The binder, an antibody Fv, covers a patch of strands and adjoining loops on a DUF6894 domain-containing protein from Sphingomonadales. This surface includes the target's N-terminus, a glycine-rich loop and a mix of acidic and basic side chains. All structures and binding effects described here are computed, not measured.

Target sequence: MPSYSFHLQTARSTQLMQGSGRDFPDLRSALAEAQRAARSLIHKQVRRAPCALHGSLDIRDERGSAVARILLAEVARQIS

Starting design: VH: EVQLQQSGPVLVKPGASVKISCKASGYRFIYFFMHWVRQSNGKSLEWIGRIIPYDGSTSYKHNFKDKASLTVDKSSSTAYMELHSLTSEDSAVYYCARNFARYWGQGTTLTVSS VL: QAVVTQESALTTSPGETVTLTCRSSTGAVEALRNANWVQEKPDHLFTGLIAGGSSRRPGVPARFSGSLIGDKAALTITGAQTEDEAIYFCALRYSDRLVFGGGTKLTVL

In silico complex, binder last:
Amino acid sequence: MPSYSFHLQTARSTQLMQGSGRDFPDLRSALAEAQRAARSLIHKQVRRAPCALHGSLDIRDERGSAVARILLAEVARQIS
Amino acid sequence: EVQLQQSGPVLVKPGASVKISCKASGYRFIYFFMHWVRQSNGKSLEWIGRIIPYDGSTSYKHNFKDKASLTVDKSSSTAYMELHSLTSEDSAVYYCARNFARYWGQGTTLTVSS
Amino acid sequence: QAVVTQESALTTSPGETVTLTCRSSTGAVEALRNANWVQEKPDHLFTGLIAGGSSRRPGVPARFSGSLIGDKAALTITGAQTEDEAIYFCALRYSDRLVFGGGTKLTVL
């Protein structure tokens, strides 16, 4: 049961997300959780500052290898 | 395989400070939160706090904010907890843990005796 | 602030099915859906069993399963064995914090 870390990448910083270090049955499950986290971030930003989102949620495995990336602008487009 | 190796048992007098170490191996240390937990003689588990090794940021349970200080050394993949102003009520077994209690260190017994 | 409550003790017999429960004073469904279960055996031996509510960790026997039953997280042992005699803790995540239940002492006789 693999573990993943979620990294919020913006122009200014990289931030390790609060849900990082969870175990998942597979990468597909980790992606589903990362998508949910991205939607939550976008909802907060749209309420405060409804401007174009820049950045991504990067998913890394226990070795630190990047295994997936979710573009925040794409998620925002999908829920708008 | 993930391993968390803690420093050995400590016997100190009231008012002292101690520093407990937790050396991690088998994974990318800086990308995963490290939690600290204690188990008192009543068998209850208490979450003390967590540190994000990536940026060193910490979060503590309210009653531990002045009791514990969490740090990391990225180069040695080691997390530290310093406990301050110790009293006999702080006597417990202290654990580092990763993944919301999935991976546990072997524990460090702290005895505070006058 | 949340209080996490578990049965203090349960007794079962080899081959029986037993269910341990975990509830939260806040009723936080998301925390319960993602409950973690930890086994403590004698001499402070802690082993993680279940993460994310239902995901068994590598090496954990298939007889252990985690679920959400109503407003409670549940750990079910289907066909309990004598080696399952232990203390079982529920750990709930609230944001980046953990809150532990008081633990359930399981006796297998």

Numbering runs sequentially along each chain rather than following an antibody scheme. Each variant is built on the running best and compared with it.

## Variant 1: heavy-chain 100, light-chain 55

If the binder undergoes heavy-chain F100→Y and light-chain S55→M, its complex with the target is predicted to form more readily. In CDR-L2, S55 touches only target M1, whereas the longer, nonpolar methionine also reaches F24 and P25. In CDR-H3, F100 rests against target R22, but the tyrosine merely grazes S20, G21 and R22, and light-chain N34 loses its hydrogen bond to R22. The wider hydrophobic contact is a plausible source of the gain, although neither change is tested alone. Both are carried forward.

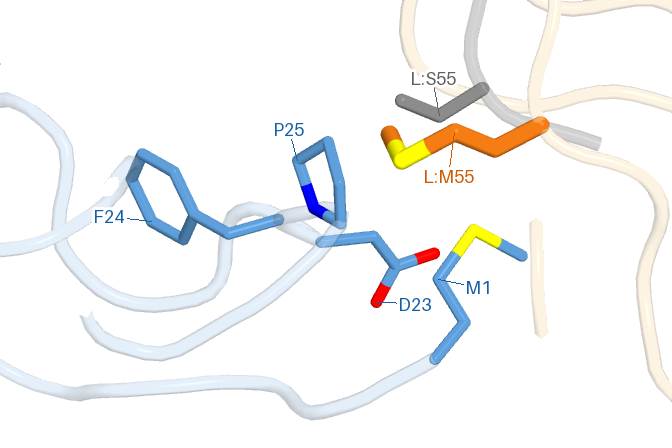
Light-chain S55→M, with the old side chain in gray, the new one in orange and target M1, D23, F24 and P25 in blue. These views use one predicted model apiece and draw its polar contacts as dashes; the discussion ignores those that don't recur across predictions.

## Variant 2: heavy-chain 99, light-chain 55

Heavy-chain N99→D with light-chain M55→R likely disfavors complex formation strongly, and the modelled binder finds no reliable placement. N99 in CDR-H3 hydrogen-bonds to target S3, D23 and the G21 backbone. Aspartate lacks the amide donor and would put a negative charge beside D23, while arginine would bring a charge to the nonpolar M1, F24 and P25. Either could be responsible, and neither is kept.

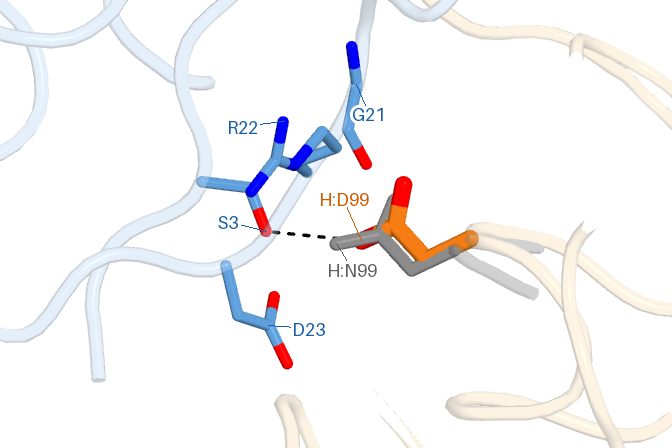
Heavy-chain N99→D beside target S3, G21, R22 and D23.

## Variant 3: heavy-chain 27

Carrying heavy-chain Y27→P, the binder is predicted to be greatly impaired in binding relative to the running best. Y27 in CDR-H1 lies against target E62, and the proline variant has no dependable docked arrangement. Proline removes the aromatic ring and restricts the backbone, which may distort the loop where neighboring R28 bonds to the E62 main chain. Y27 stays.

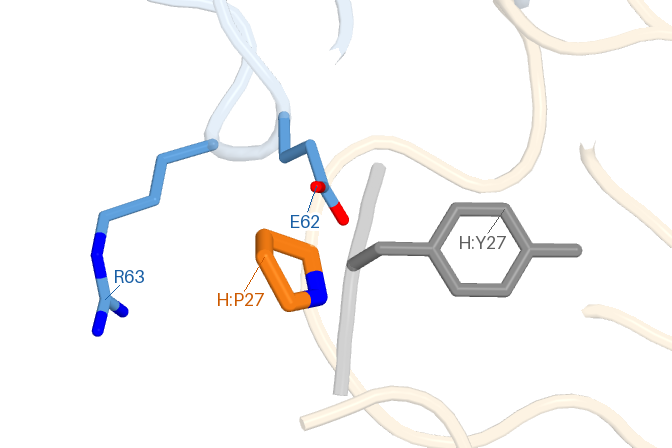
Heavy-chain Y27→P, laid onto the earlier design's pose, near target E62 and R63.

## Variant 4: heavy-chain 31, light-chain 96

After heavy-chain Y31→H and light-chain D96→S, predicted binding remains comparable. Y31 in CDR-H1 contacts target H7, R60 and G64, of which histidine keeps only H7. Light-chain D96 in CDR-L3 just brushes target Q18, and serine makes no lasting contact. Heavy-chain F32 also loses touch with target D61. A smaller aromatic ring thus seems tolerable at position 31, at least in this pairing, but the running best is unchanged.

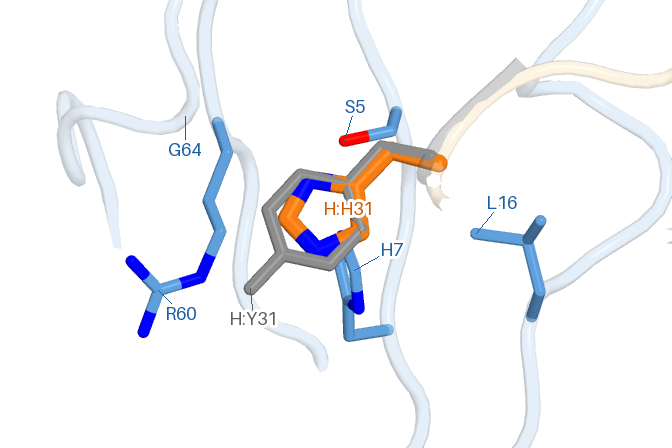
Heavy-chain Y31→H with target S5, H7, L16, R60 and G64.

## Variant 5: heavy-chain 31 and 103

With heavy-chain Y31→L and Y103→R, the complex is expected to form far less readily. No trustworthy pose emerges. Leucine lacks the flat ring that Y31 lays against target H7, R60 and G64, and arginine replaces a CDR-H3 tyrosine that only skims target E62. The two effects cannot be separated, and both changes are dropped.

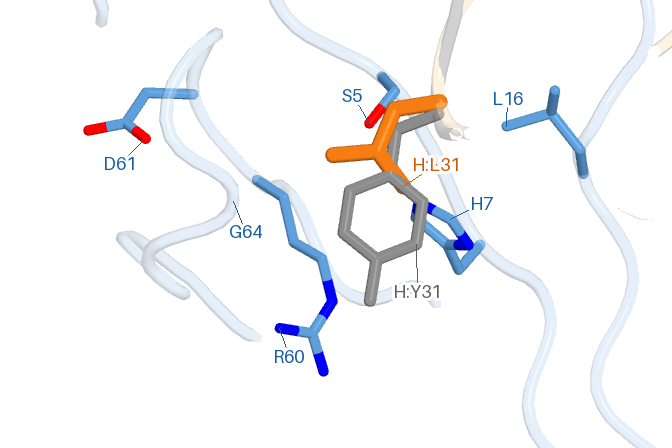
Heavy-chain Y31→L near target H7, R60 and G64.

## Variant 6: heavy-chain 32, light-chain 57

Heavy-chain F32→Y with light-chain R57→Y likely favors complex formation by a large margin. In CDR-H1, F32 spreads over target S3, Y4, S5, G21, D61 and E62, whereas tyrosine keeps to S3, G21 and E62. Light-chain Y57 in CDR-L2 retains the arginine's contact with target M1 and adds a hydrogen bond to D23.

The surrounding contacts also shift. Heavy-chain Y31 gains a main-chain hydrogen bond with target G21, and F33 now meets G19 and bonds through its backbone to S20. Heavy-chain I52 leaves target L16, Y54 no longer packs against T14, and N99 loses its bond to S3. Closer pairing of CDR-H1 with the glycine-rich loop may outweigh these losses, but the credit belongs to the changes jointly. Both enter the running best.

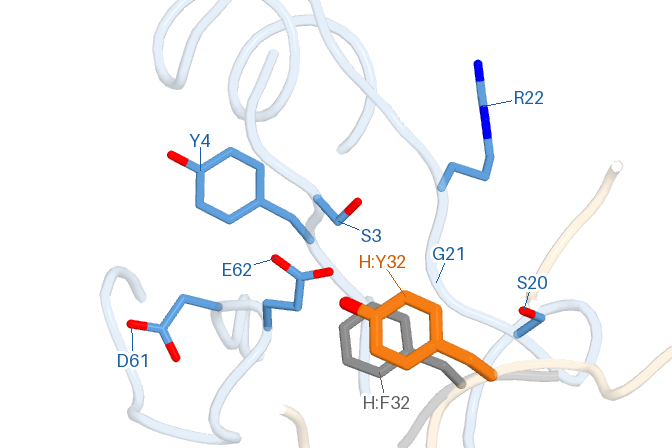
Heavy-chain F32→Y among target S3, Y4, G21, D61 and E62.

## Variant 7: heavy-chain 32, light-chain 55

Carrying heavy-chain Y32→F and light-chain M55→Y, the binder is computed to bind much more poorly than the running best, and its position becomes uncertain. Phenylalanine removes the hydroxyl from the ring facing target S3, G21 and E62. A rigid tyrosine may also fit against M1, F24 and P25 less well than flexible methionine. Neither change is retained.

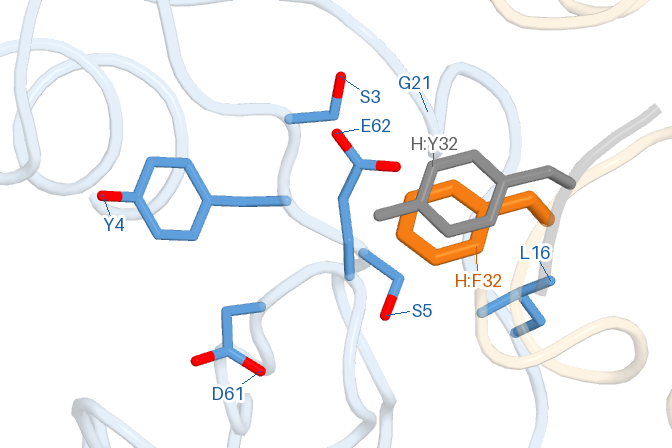
Heavy-chain Y32→F near target S3, G21 and E62.

## Variant 8: heavy-chain 103

Predicted binding deteriorates sharply after heavy-chain Y103→P, leaving no well-defined complex. Y103 makes only glancing contact with target E62, too little to explain the loss. Proline may instead disturb the base of CDR-H3, which presents R98, N99 and R102 to the target. The change is discarded.

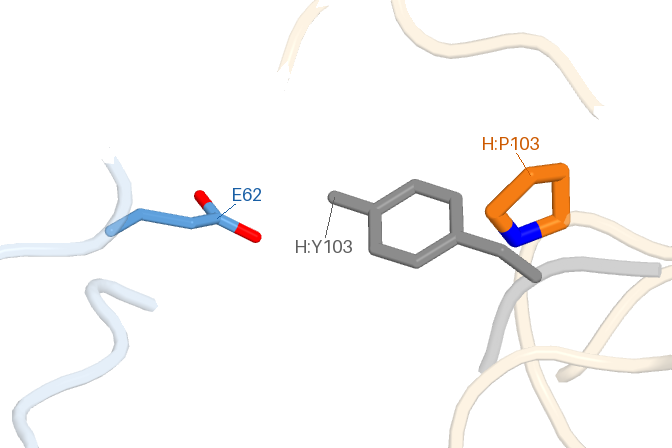
Heavy-chain Y103→P, laid onto the earlier design's pose, beside target E62.

## Variant 9: heavy-chain 54, light-chain 56

If the binder undergoes heavy-chain Y54→L and light-chain R56→K, the complex is predicted to form far less readily. The variant cannot be placed with confidence. Y54 in CDR-H2 hydrogen-bonds to the backbone of target T14 and leans on L16, and leucine has no side-chain group to make that bond. Light-chain R56 scarcely reaches target M1 and lysine keeps its charge, so position 54 is the likelier, though unproven, cause. Neither change is adopted.

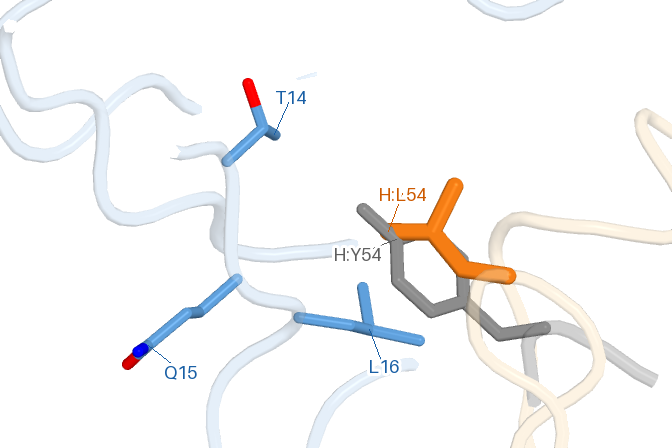
Heavy-chain Y54→L alongside target T14, Q15 and L16.

## Variant 10: heavy-chain 54, light-chain 57

Heavy-chain Y54→A with light-chain Y57→L likely disfavors complex formation heavily. Alanine gives up the contacts with target T14 and L16, while leucine still touches M1 but cannot bond to D23. Heavy-chain Y31 gains a hydrogen bond to target R60, apparently too little compensation. Both tyrosines stay, their separate contributions unresolved.

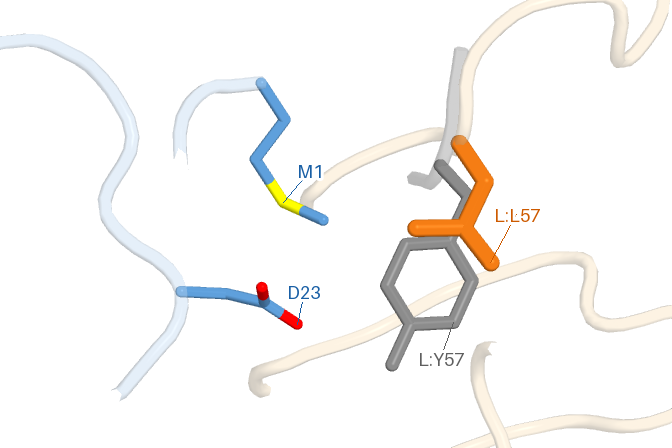
Light-chain Y57→L with target M1 and D23.

## Variant 11: heavy-chain 28 and 98

With heavy-chain R28→K and R98→M, the binder is expected to be severely impaired in binding, and no convincing pose results. R28 bonds main chain to main chain with target E62 and lies against R63, which lysine could in principle preserve. R98 in CDR-H3 forms a salt bridge with E62 and a hydrogen bond to S3, which methionine cannot replace. That loss may dominate, but the pair is not separated. Both arginines remain.

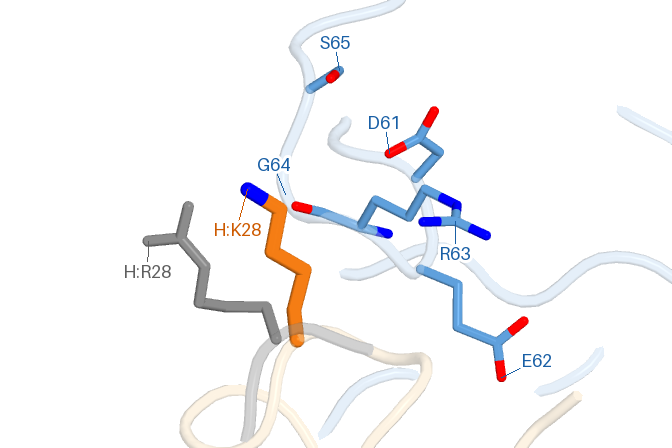
Heavy-chain R28→K, laid onto the earlier design's pose, near target E62, R63 and G64.

## Variant 12: heavy-chain 28

After heavy-chain R28→L, modelled binding deteriorates greatly. Leucine keeps the backbone hydrogen bond with target E62 and the contact with R63, and adds G64, so the contacts do not explain the result. Arginine's charge near the acidic D61 and E62, or an effect on loop shape, may matter. R28 is kept.

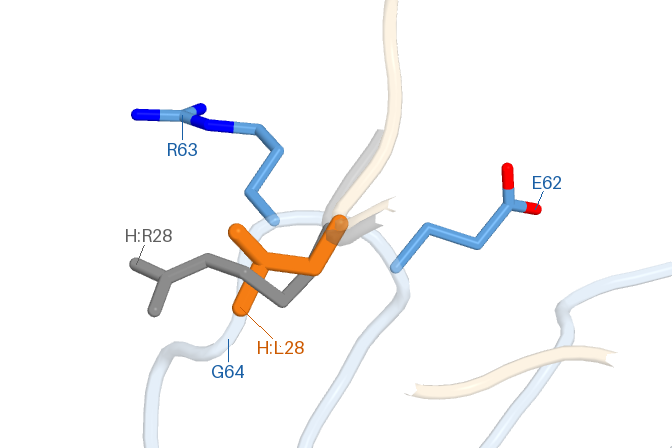
Heavy-chain R28→L against target E62, R63 and G64.

## Variant 13: heavy-chain 33

If the binder undergoes heavy-chain F33→L, the complex is predicted to form more readily. Leucine in CDR-H1 preserves the backbone hydrogen bond and packing with target S20 but gives up G19. No new contact accounts for the gain, though a smaller, more flexible side chain may sit more comfortably against this loop. The change joins the running best.

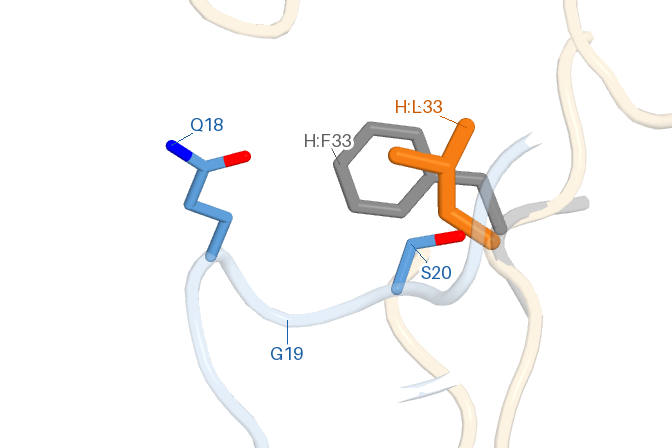
Heavy-chain F33→L beside target Q18, G19 and S20.

## Variant 14: heavy-chain 31

Heavy-chain Y31→V likely disfavors complex formation strongly, with no settled binding position. Y31 covers target H7, R60 and G64 and bonds through its backbone to G21. Short, branched valine probably cannot span that surface. Alongside the histidine and leucine variants, this suggests a preference for an aromatic ring, and Y31 is retained.

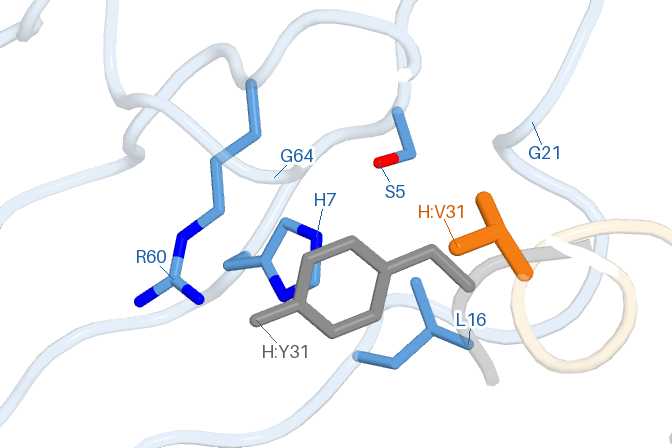
Heavy-chain Y31→V near target H7, G21, R60 and G64.

## Variant 15: heavy-chain 27 and 33

Carrying heavy-chain Y27→N and L33→V, the binder is predicted to bind far more weakly than the running best. Its placement is unresolved. Asparagine removes the ring that meets target E62, as proline does, and valine's branching close to the backbone could hinder the bond to S20. Either may contribute, and neither is carried forward.

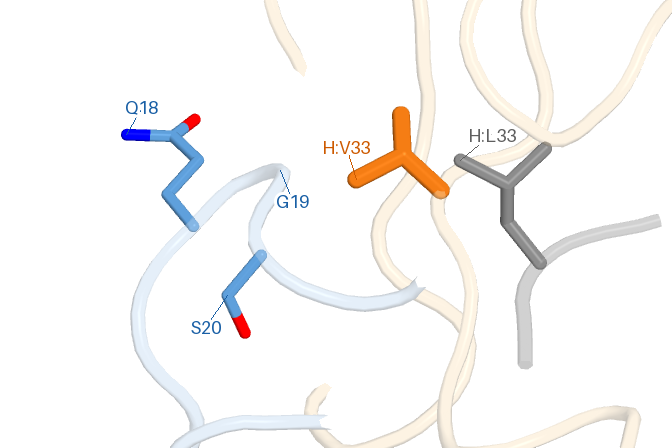
Heavy-chain L33→V with target Q18, G19 and S20.

## Variant 16: heavy-chain 28 and 32

Computed binding deteriorates markedly after heavy-chain R28→A and Y32→F. Alanine keeps the backbone bond to target E62 and the contact with R63, but loses G64. Phenylalanine spreads back over Y4, S5 and D61, heavy-chain I52 and Y54 again pack against target L16 and T14, and light-chain Y57 lies against D23. However, heavy-chain Y31 and L33 lose their backbone bonds to target G21 and S20.

This largely reverses the shift in variant 6, suggesting that the Y32 hydroxyl supports pairing with that loop. Because replacing R28 alone is also costly, the loss cannot be assigned to position 32. Both changes are dropped.

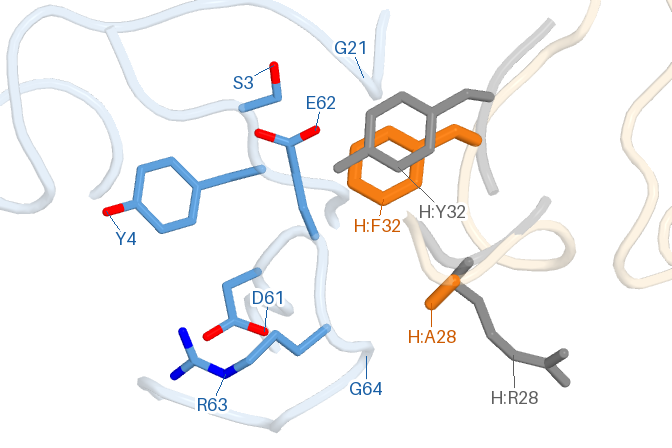
Heavy-chain Y32→F and R28→A with target S3, G21, E62, R63 and G64.

## The design and its target

The overall best is variant 13, carrying heavy-chain F32→Y, F33→L and F100→Y with light-chain S55→M and R57→Y. It is predicted to bind far better than the starting design, and its interface is modelled with confidence.

Final design: VH: EVQLQQSGPVLVKPGASVKISCKASGYRFIYYLMHWVRQSNGKSLEWIGRIIPYDGSTSYKHNFKDKASLTVDKSSSTAYMELHSLTSEDSAVYYCARNYARYWGQGTTLTVSS VL: QAVVTQESALTTSPGETVTLTCRSSTGAVEALRNANWVQEKPDHLFTGLIAGGSMRYPGVPARFSGSLIGDKAALTITGAQTEDEAIYFCALRYSDRLVFGGGTKLTVL

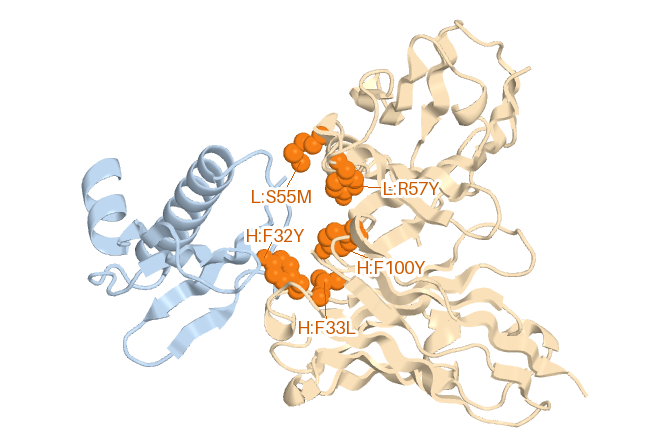
The final complex, with the target in pale blue, the binder in pale orange and side chains that differ from the start as orange spheres.

The predictions favor a CDR-H1 whose backbone bonds to target S20, G21 and E62, with an aromatic ring at heavy-chain 31, arginine at 28 and leucine rather than phenylalanine at 33. They also favor tyrosine at heavy-chain 27, 32 and 54, the last reaching the target T14 backbone, although the evidence for 32 and 54 comes from paired changes.

The target's acidic residues are met by positive charges and hydrogen-bond donors: heavy-chain R98 at E62, and N99 and R102 at D23. Around target M1 and P25, the favored designs offer nonpolar surface from light-chain M55 and Y57.

The predictions argue against proline at heavy-chain 27 or 103, valine at 31 and leucine at 28. Less directly, they discourage an acid at heavy-chain 99, loss of the charge at 98, and arginine or tyrosine at light-chain 55.